Scientist: The target is the calponin-homology (CH) domain of human [F-actin]-monooxygenase MICAL3.

Target sequence: VARSSKLLGWCQRQTDGYAGVNVTDLTMSWKSGLALCAIIHRYRPDLIDFDSLDEQNVEKNNQLAFDIAEKELGISPIMTGKEMASVGEPDKLSMVMYLTQFYEMFK

Starting minibinder sequence: SIKLSPETRRRVRRRIRRLVFENDPGAEKGFPQIFRYLVNKIESLLRQGFSEDEALEKVIELLHKAIAELQ

A model of the two together, with the target as the first chain:
């Protein structure tokens, strides 16, 4: 497994300390939407009330993150919150492409 | 609204599909989502005033960067 990517390491560092977030991959770790919300909150804590989020609200969390990233950061959504909630495992290249936009913006 | 012509959309699809499939053969399930995203980004860049060539090169660069992170 060629997993020493700069992107994964960066995501792990940026989400360190966020309750309910443990990034170990670029797919399943992102399903609940909390990891995305954590990235946004880390750089723009004014945009997300992280402590109010519940990991069980997969559709809501992801839709919130996608909407905020689009509106405030200009990062187009890769999918909808409903789509994320419906898939078993999100597509890795899709997630890498999406997360790379955050990495390039904030690195 | 600024939309890619059907002919341009087909050319873009072929180029993107080749790049994705050559570097991640298992991306077949995710390709429609990737293509939809990249077309939306091209059209957004066109609305910002970039030419079609400029917009295409920017999304190809984004795709190359993403593929490099898989390596």
């Amino acid at each position: 497994v060629a997993r020493s990517s700069k992107l994964l390491g960066w995501c792990q560092r940026q989400t360190d300390g966020y309750a309910g977030v443990n990034v170990t991959d670029l797919t399943m770790s992102w399903k609940s939407g909390l990891a995305l919300c954590a990235i946004i909150h880390r750089y723009r804590p004014d945009l997300i009330d992280f402590d109010s989020l519940d990991e069980q609200n997969v559709e809501k969390n992801n839709q919130l993150a996608f909407d905020i990233a689009e509106k405030e950061l200009g990062i187009s959504p890769i999918m909808t919150g409903k789509e994320m909630a419906s898939v078993g495992e999100p597509d890795k290249l899709s997630m890498v492409m999406y997360l790379t936009q955050f990495y390039e913006m904030f690195k | 609204s600024i939309k890619l012509s059907p002919e341009t959309r087909r050319r873009v699809r072929r180029r993107i599909r080749r790049l994705v499939f050559e570097n991640d053969p298992g991306a077949e399930k995710g390709f429609p989502q990737i293509f939809r995203y990249l077309v939306n980004k091209i059209e957004s860049l066109l609305r910002q005033g970039f030419s079609e060539d400029e917009a295409l090169e920017k999304v190809i660069e984004l795709l190359h960067k993403a593929i490099a992170e898989l390596q």

Every structure and binding outcome here is a computational prediction rather than a measurement.

What does G30N+K41V do to the starting binder?

Colleague: This mutant is predicted to bind more tightly and becomes the baseline. Both mutations lie in binder helix 2. Gly30 only grazes the target, whereas Asn30 hydrogen-bonds to Asp91 in a target loop. Val41, like the lysine, stays peripheral. Elsewhere, binder Leu62 and Leu63 pick up target Thr100 and Leu93 respectively, while binder Gln33 loses its hydrogen bond to target Ser94. Neither mutation can take the credit alone.

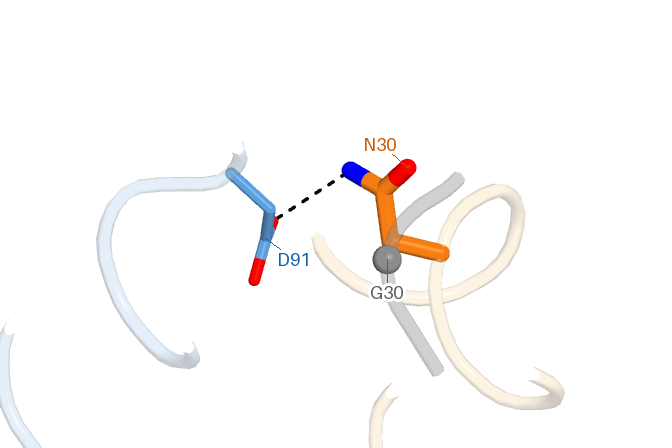
G30N beside target Asp91, with the old side chain gray, the new one orange and the target blue. The close-ups each come from a single predicted structure, whose polar contacts are dashed; only those that persist from model to model count as bonds in the text.

Scientist: What about L70W, in helix 3?

Colleague: It is predicted to be very damaging. Binder Leu70 rests against Lys92 and Leu93 on a target helix, and tryptophan keeps only Leu93. The binder shifts, pulling its Val20 off target Leu93 and its Asn30 off target Asp91. The indole is probably too bulky for this spot.

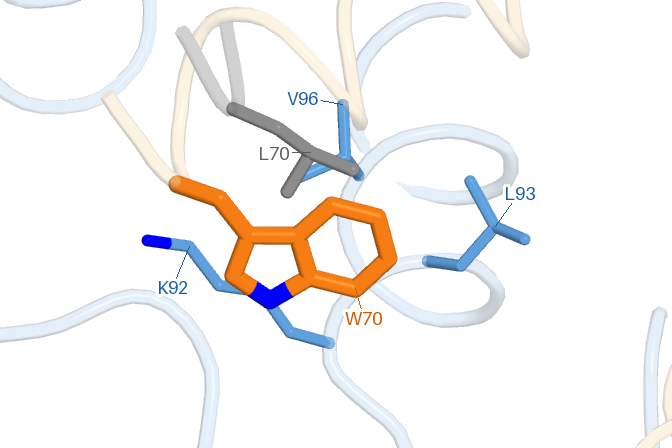
L70W with target Lys92, Leu93 and Val96.

Scientist: How does L38Y+V41H fare in helix 2?

Colleague: The pair is predicted to bind far more weakly. Binder Tyr38 retains the leucine's contact with target Met97, and His41 reaches target Ser76 and Met97, where valine made little contact. But the binder moves, and its Asn30 loses target Asp91. Adding rings around Met97 may crowd it, though either mutation could be responsible.

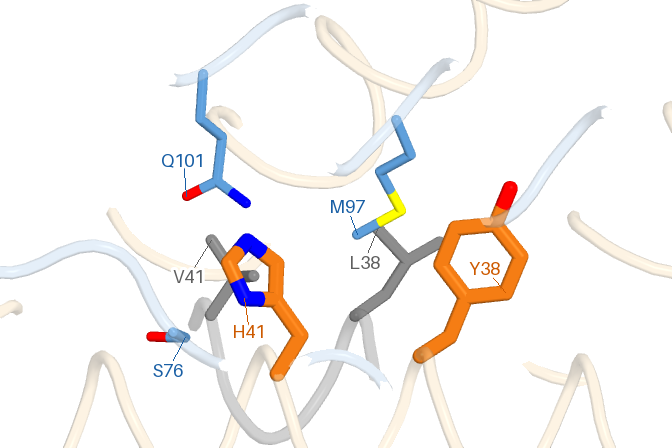
L38Y+V41H with target Ser76, Met97 and Gln101.

Scientist: And Y37L+L70Q?

Colleague: That is predicted to be very harmful. Binder Tyr37 lies across target loop residues Ser76, Pro77 and Ile78 and helical Met97 and Tyr98, and hydrogen-bonds to target Gln101. Leucine hardly reaches this surface. Binder Gln70 meets target Val96 instead of Lys92 and Leu93, and the binder repositions. Lost nonpolar packing at both sites is a plausible cause, but their shares cannot be separated.

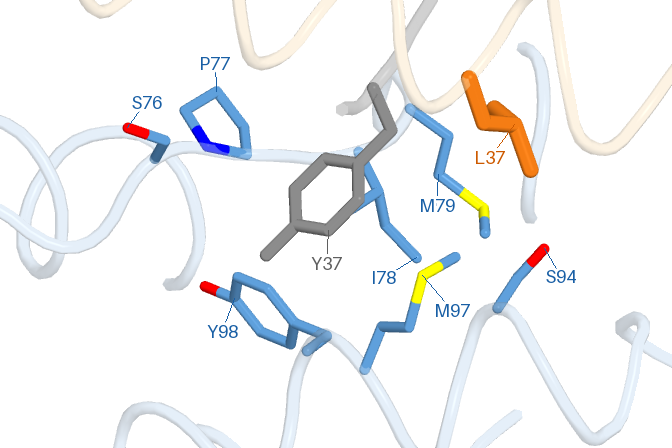
Y37L with target Ser76, Pro77, Ile78, Met79, Ser94, Met97 and Tyr98.

Scientist: What happens with S44A?

Colleague: It is predicted to be slightly helpful and joins the baseline. Binder Ser44, in helix 2, brushes target Gly74 and Ser76, while alanine brushes only Ser76. The contacts don't explain the gain, although alanine's preference for helices might.

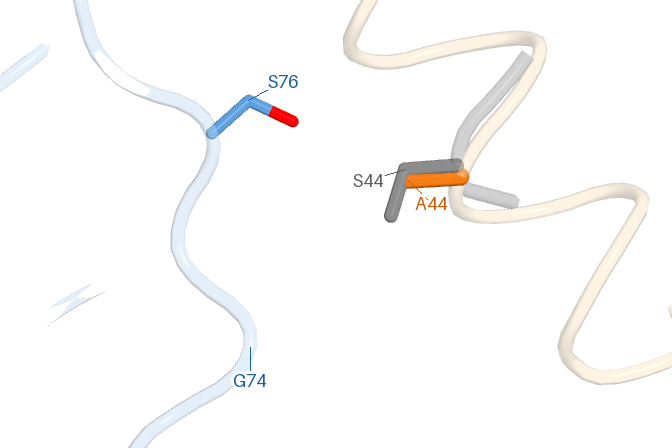
S44A with target Gly74 and Ser76.

Scientist: What does L63D do in helix 3?

Colleague: The mutant is predicted to bind much more weakly. Binder Leu63 contacts target Leu93, whereas aspartate sits against target Met97. Binder Tyr37 loses that methionine, and binder Asn30 loses target Asp91. A carboxylate is costly to strip of water, so it probably suits this hydrophobic patch poorly.

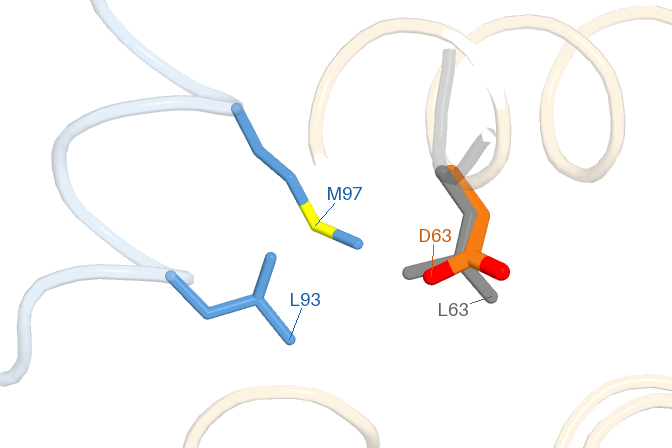
L63D with target Leu93 and Met97.

Scientist: How about L70R?

Colleague: Arginine there is predicted to be harmful. It keeps the leucine's contact with target Lys92 but gives up target Leu93, which binder Leu63 also loses. Thinner cover over Leu93 and a positive charge beside a lysine may outweigh the hydrogen bonds gained elsewhere to the target's backbone.

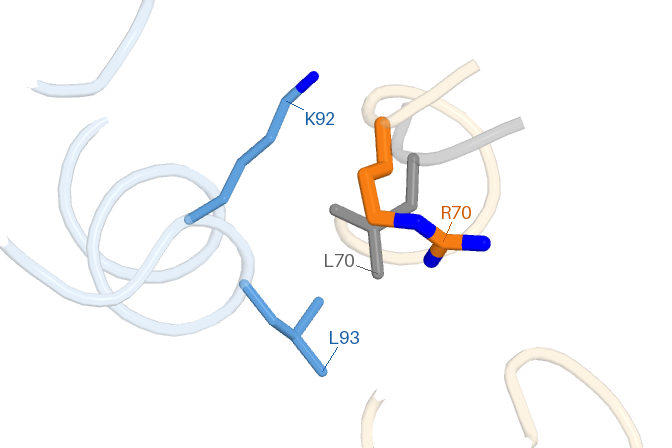
L70R with target Lys92 and Leu93.

Scientist: And R36I, in helix 2?

Colleague: It is predicted to bind more weakly than the baseline. Binder Arg36 forms a salt bridge with target Glu83, while the shorter, uncharged isoleucine finds no lasting partner. Binder Tyr37 and Glu69 gain hydrogen bonds to the target's backbone, but these apparently do not make up for the arginine.

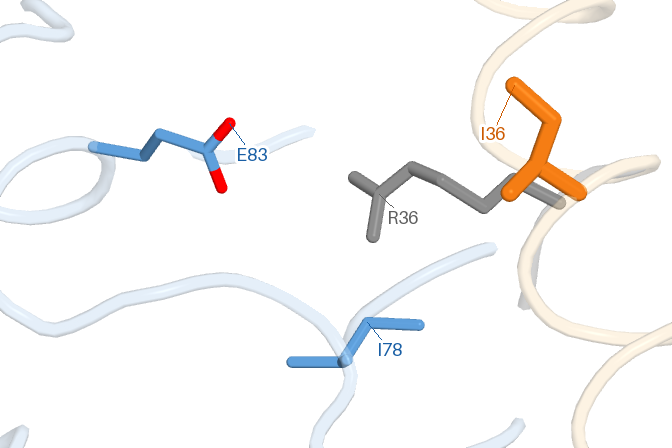
R36I with target Ile78 and Glu83.

Scientist: What comes of N30Y?

Colleague: It is predicted to be tolerated, with no real change, so the baseline keeps Asn30. Tyrosine still leans against target Asp91 but lacks the asparagine's hydrogen bond. Meanwhile, binder Gln33 regains its bond to target Ser94, and binder Leu63 slips off target Leu93. These changes may offset each other.

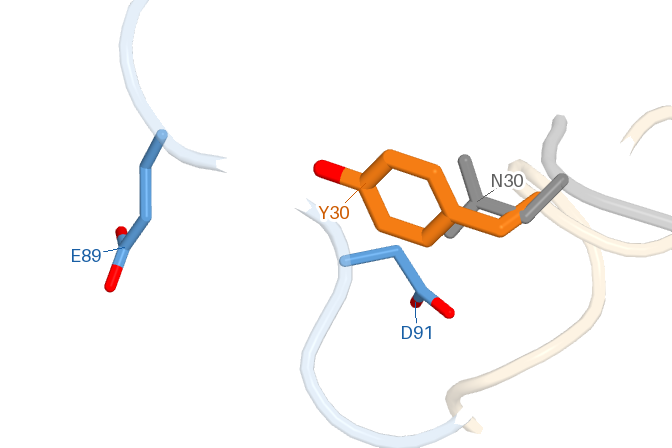
N30Y with target Glu89 and Asp91.

Scientist: And N30H at the same position?

Colleague: Histidine is predicted to be harmless but no improvement, and Asn30 stays. It also touches target Asp91 without hydrogen-bonding to it. Together with the tyrosine mutant, this suggests that the bond is dispensable when a side chain still covers the spot.

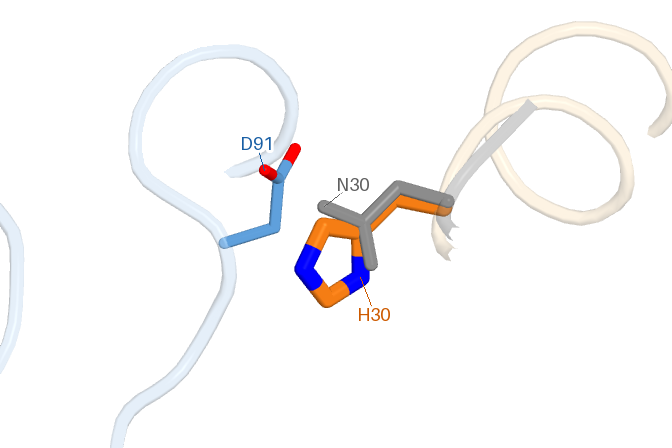
N30H with target Asp91.

Scientist: How does V20I+N40D+L63I compare?

Colleague: The combination is predicted to be advantageous and becomes the baseline. In binder helix 1, Ile20 keeps the valine's contact with target Leu93. Binder Asp40, like the asparagine, only skims target Ser76. Binder Ile63 trades target Leu93 for a faint touch on Met97, and binder Glu69 gains a hydrogen bond to the backbone of target Leu7. That bond or the larger side chain at 20 could contribute, but no mutation is isolated.

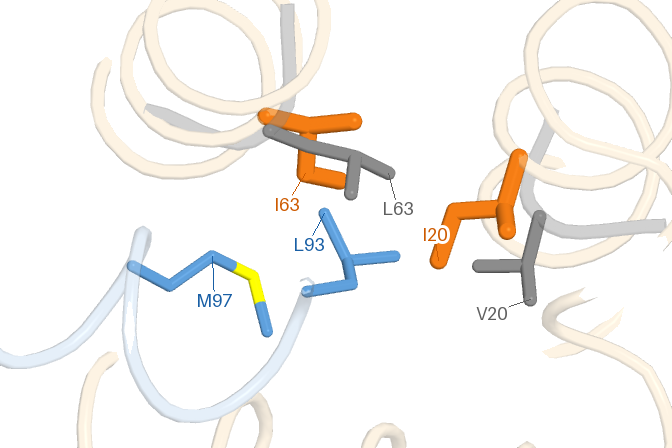
V20I+L63I with target Leu93 and Met97.

Scientist: What about V12A, in helix 1?

Colleague: It is predicted to bind about as tightly as the baseline, which keeps Val12. Neither side chain makes sustained contact with the target. Some contacts rearrange, with binder Ile34 and Ala66 leaving target Met97, but to no clear net effect.

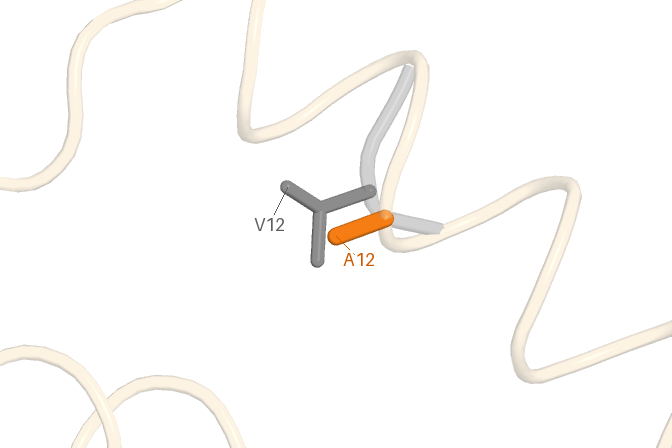
V12A, with no target residue near enough to draw.

Scientist: What is the effect of D24V?

Colleague: This mutant is predicted to bind more tightly, so Val24 enters the baseline. Binder Asp24, in the loop between helices 1 and 2, scarcely meets target Leu93, while valine settles against it. No other contacts change, so the likely benefit is replacing a charge with a nonpolar group beside that leucine.

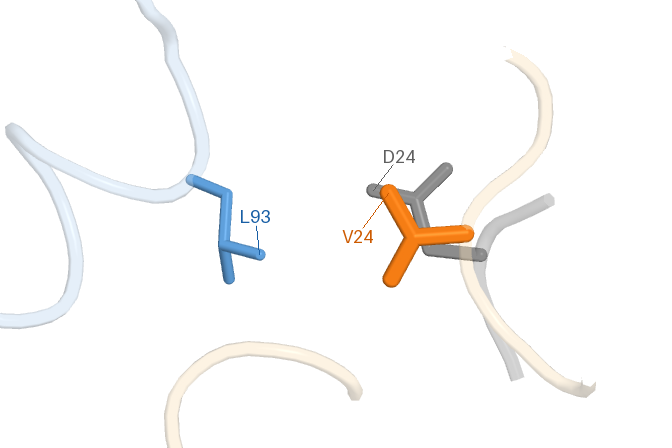
D24V with target Leu93.

Scientist: And Y37F+V41I?

Colleague: The pair is predicted to be tolerated, about level with the baseline, and is not carried forward. Binder Phe37 loses the hydrogen bond to target Gln101, but keeps target Ser76, Pro77, Ile78 and Met97 and adds Tyr98. Binder Ile41 remains as peripheral as valine. The ring at 37 seems to matter more than its hydroxyl.

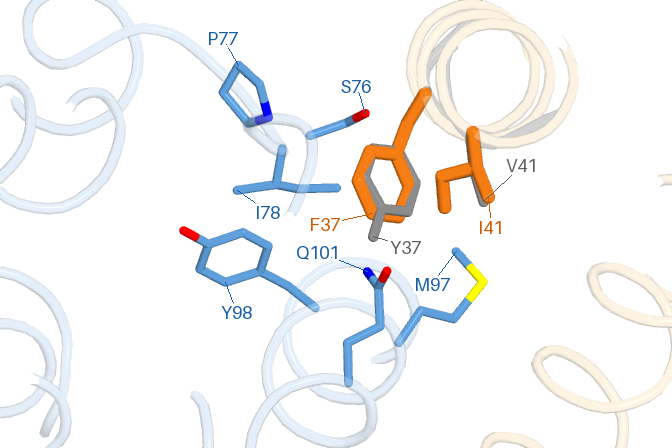
Y37F+V41I with target Ser76, Pro77, Ile78, Met97, Tyr98 and Gln101.

Scientist: How does A66L fare in helix 3?

Colleague: It is predicted to be damaging. Binder Ala66 fits against target Val96 and Met97, and leucine additionally reaches target Leu93. However, binder Ile20 and Val24 both lose Leu93, and binder Asn30 no longer rests against target Asp91. The larger side chain seems to gain its contact at the expense of others.

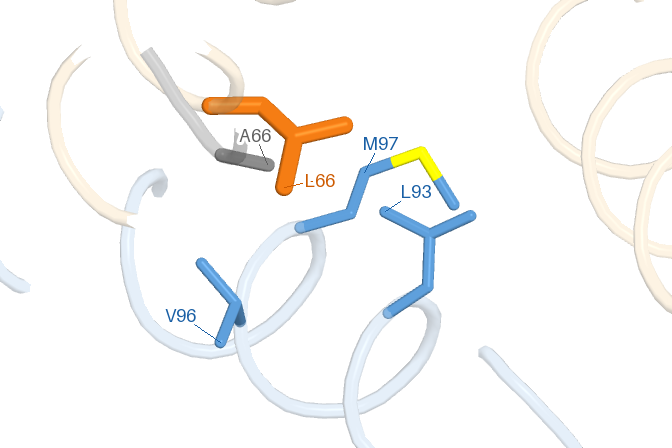
A66L with target Leu93, Val96 and Met97.

Scientist: Which design comes out best overall?

Colleague: The one carrying V20I+D24V+G30N+N40D+K41V+S44A+L63I. It is predicted to bind far more tightly than the starting binder, and its interface is modelled with confidence.

Final sequence: SIKLSPETRRRVRRRIRRLIFENVPGAEKNFPQIFRYLVDVIEALLRQGFSEDEALEKVIELIHKAIAELQ

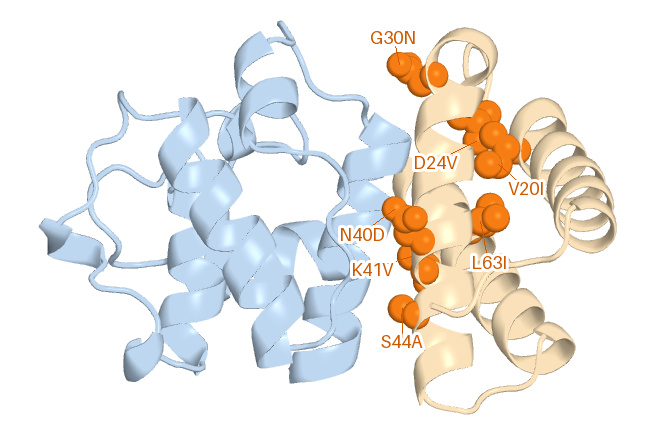
The final complex, with the target pale blue, the binder pale orange and side chains that differ from the start as orange spheres.

Scientist: So what does this target want from a binder?

Colleague: The predictions favor nonpolar cover over the target's helical patch of Leu93, Val96 and Met97. Binder Ile20, Val24, Ile34 and Leu70 surround Leu93, binder Leu38 and Leu62 meet Met97, and the binder's small Ala66 fits against Val96 and Met97. They also favor an aromatic ring at binder position 37, spanning target Met97 and the loop from Ser76 to Ile78.

Polar contacts border this core. Arginine is preferred to isoleucine at binder position 36, where it reaches target Glu83 or, in the final design, the backbone of target Ile78. Binder Lys65 pairs with target Glu104, and binder Glu69 hydrogen-bonds to target Ser5 and the Leu7 backbone, though no mutant tests either position. Binder position 30 accepts asparagine, histidine or tyrosine.

On the binder, the predictions argue against charge near the hydrophobic patch at 24, 63 or 70, and against extra bulk at 66 or 70. They also disfavor introducing rings at 38 and 41 together.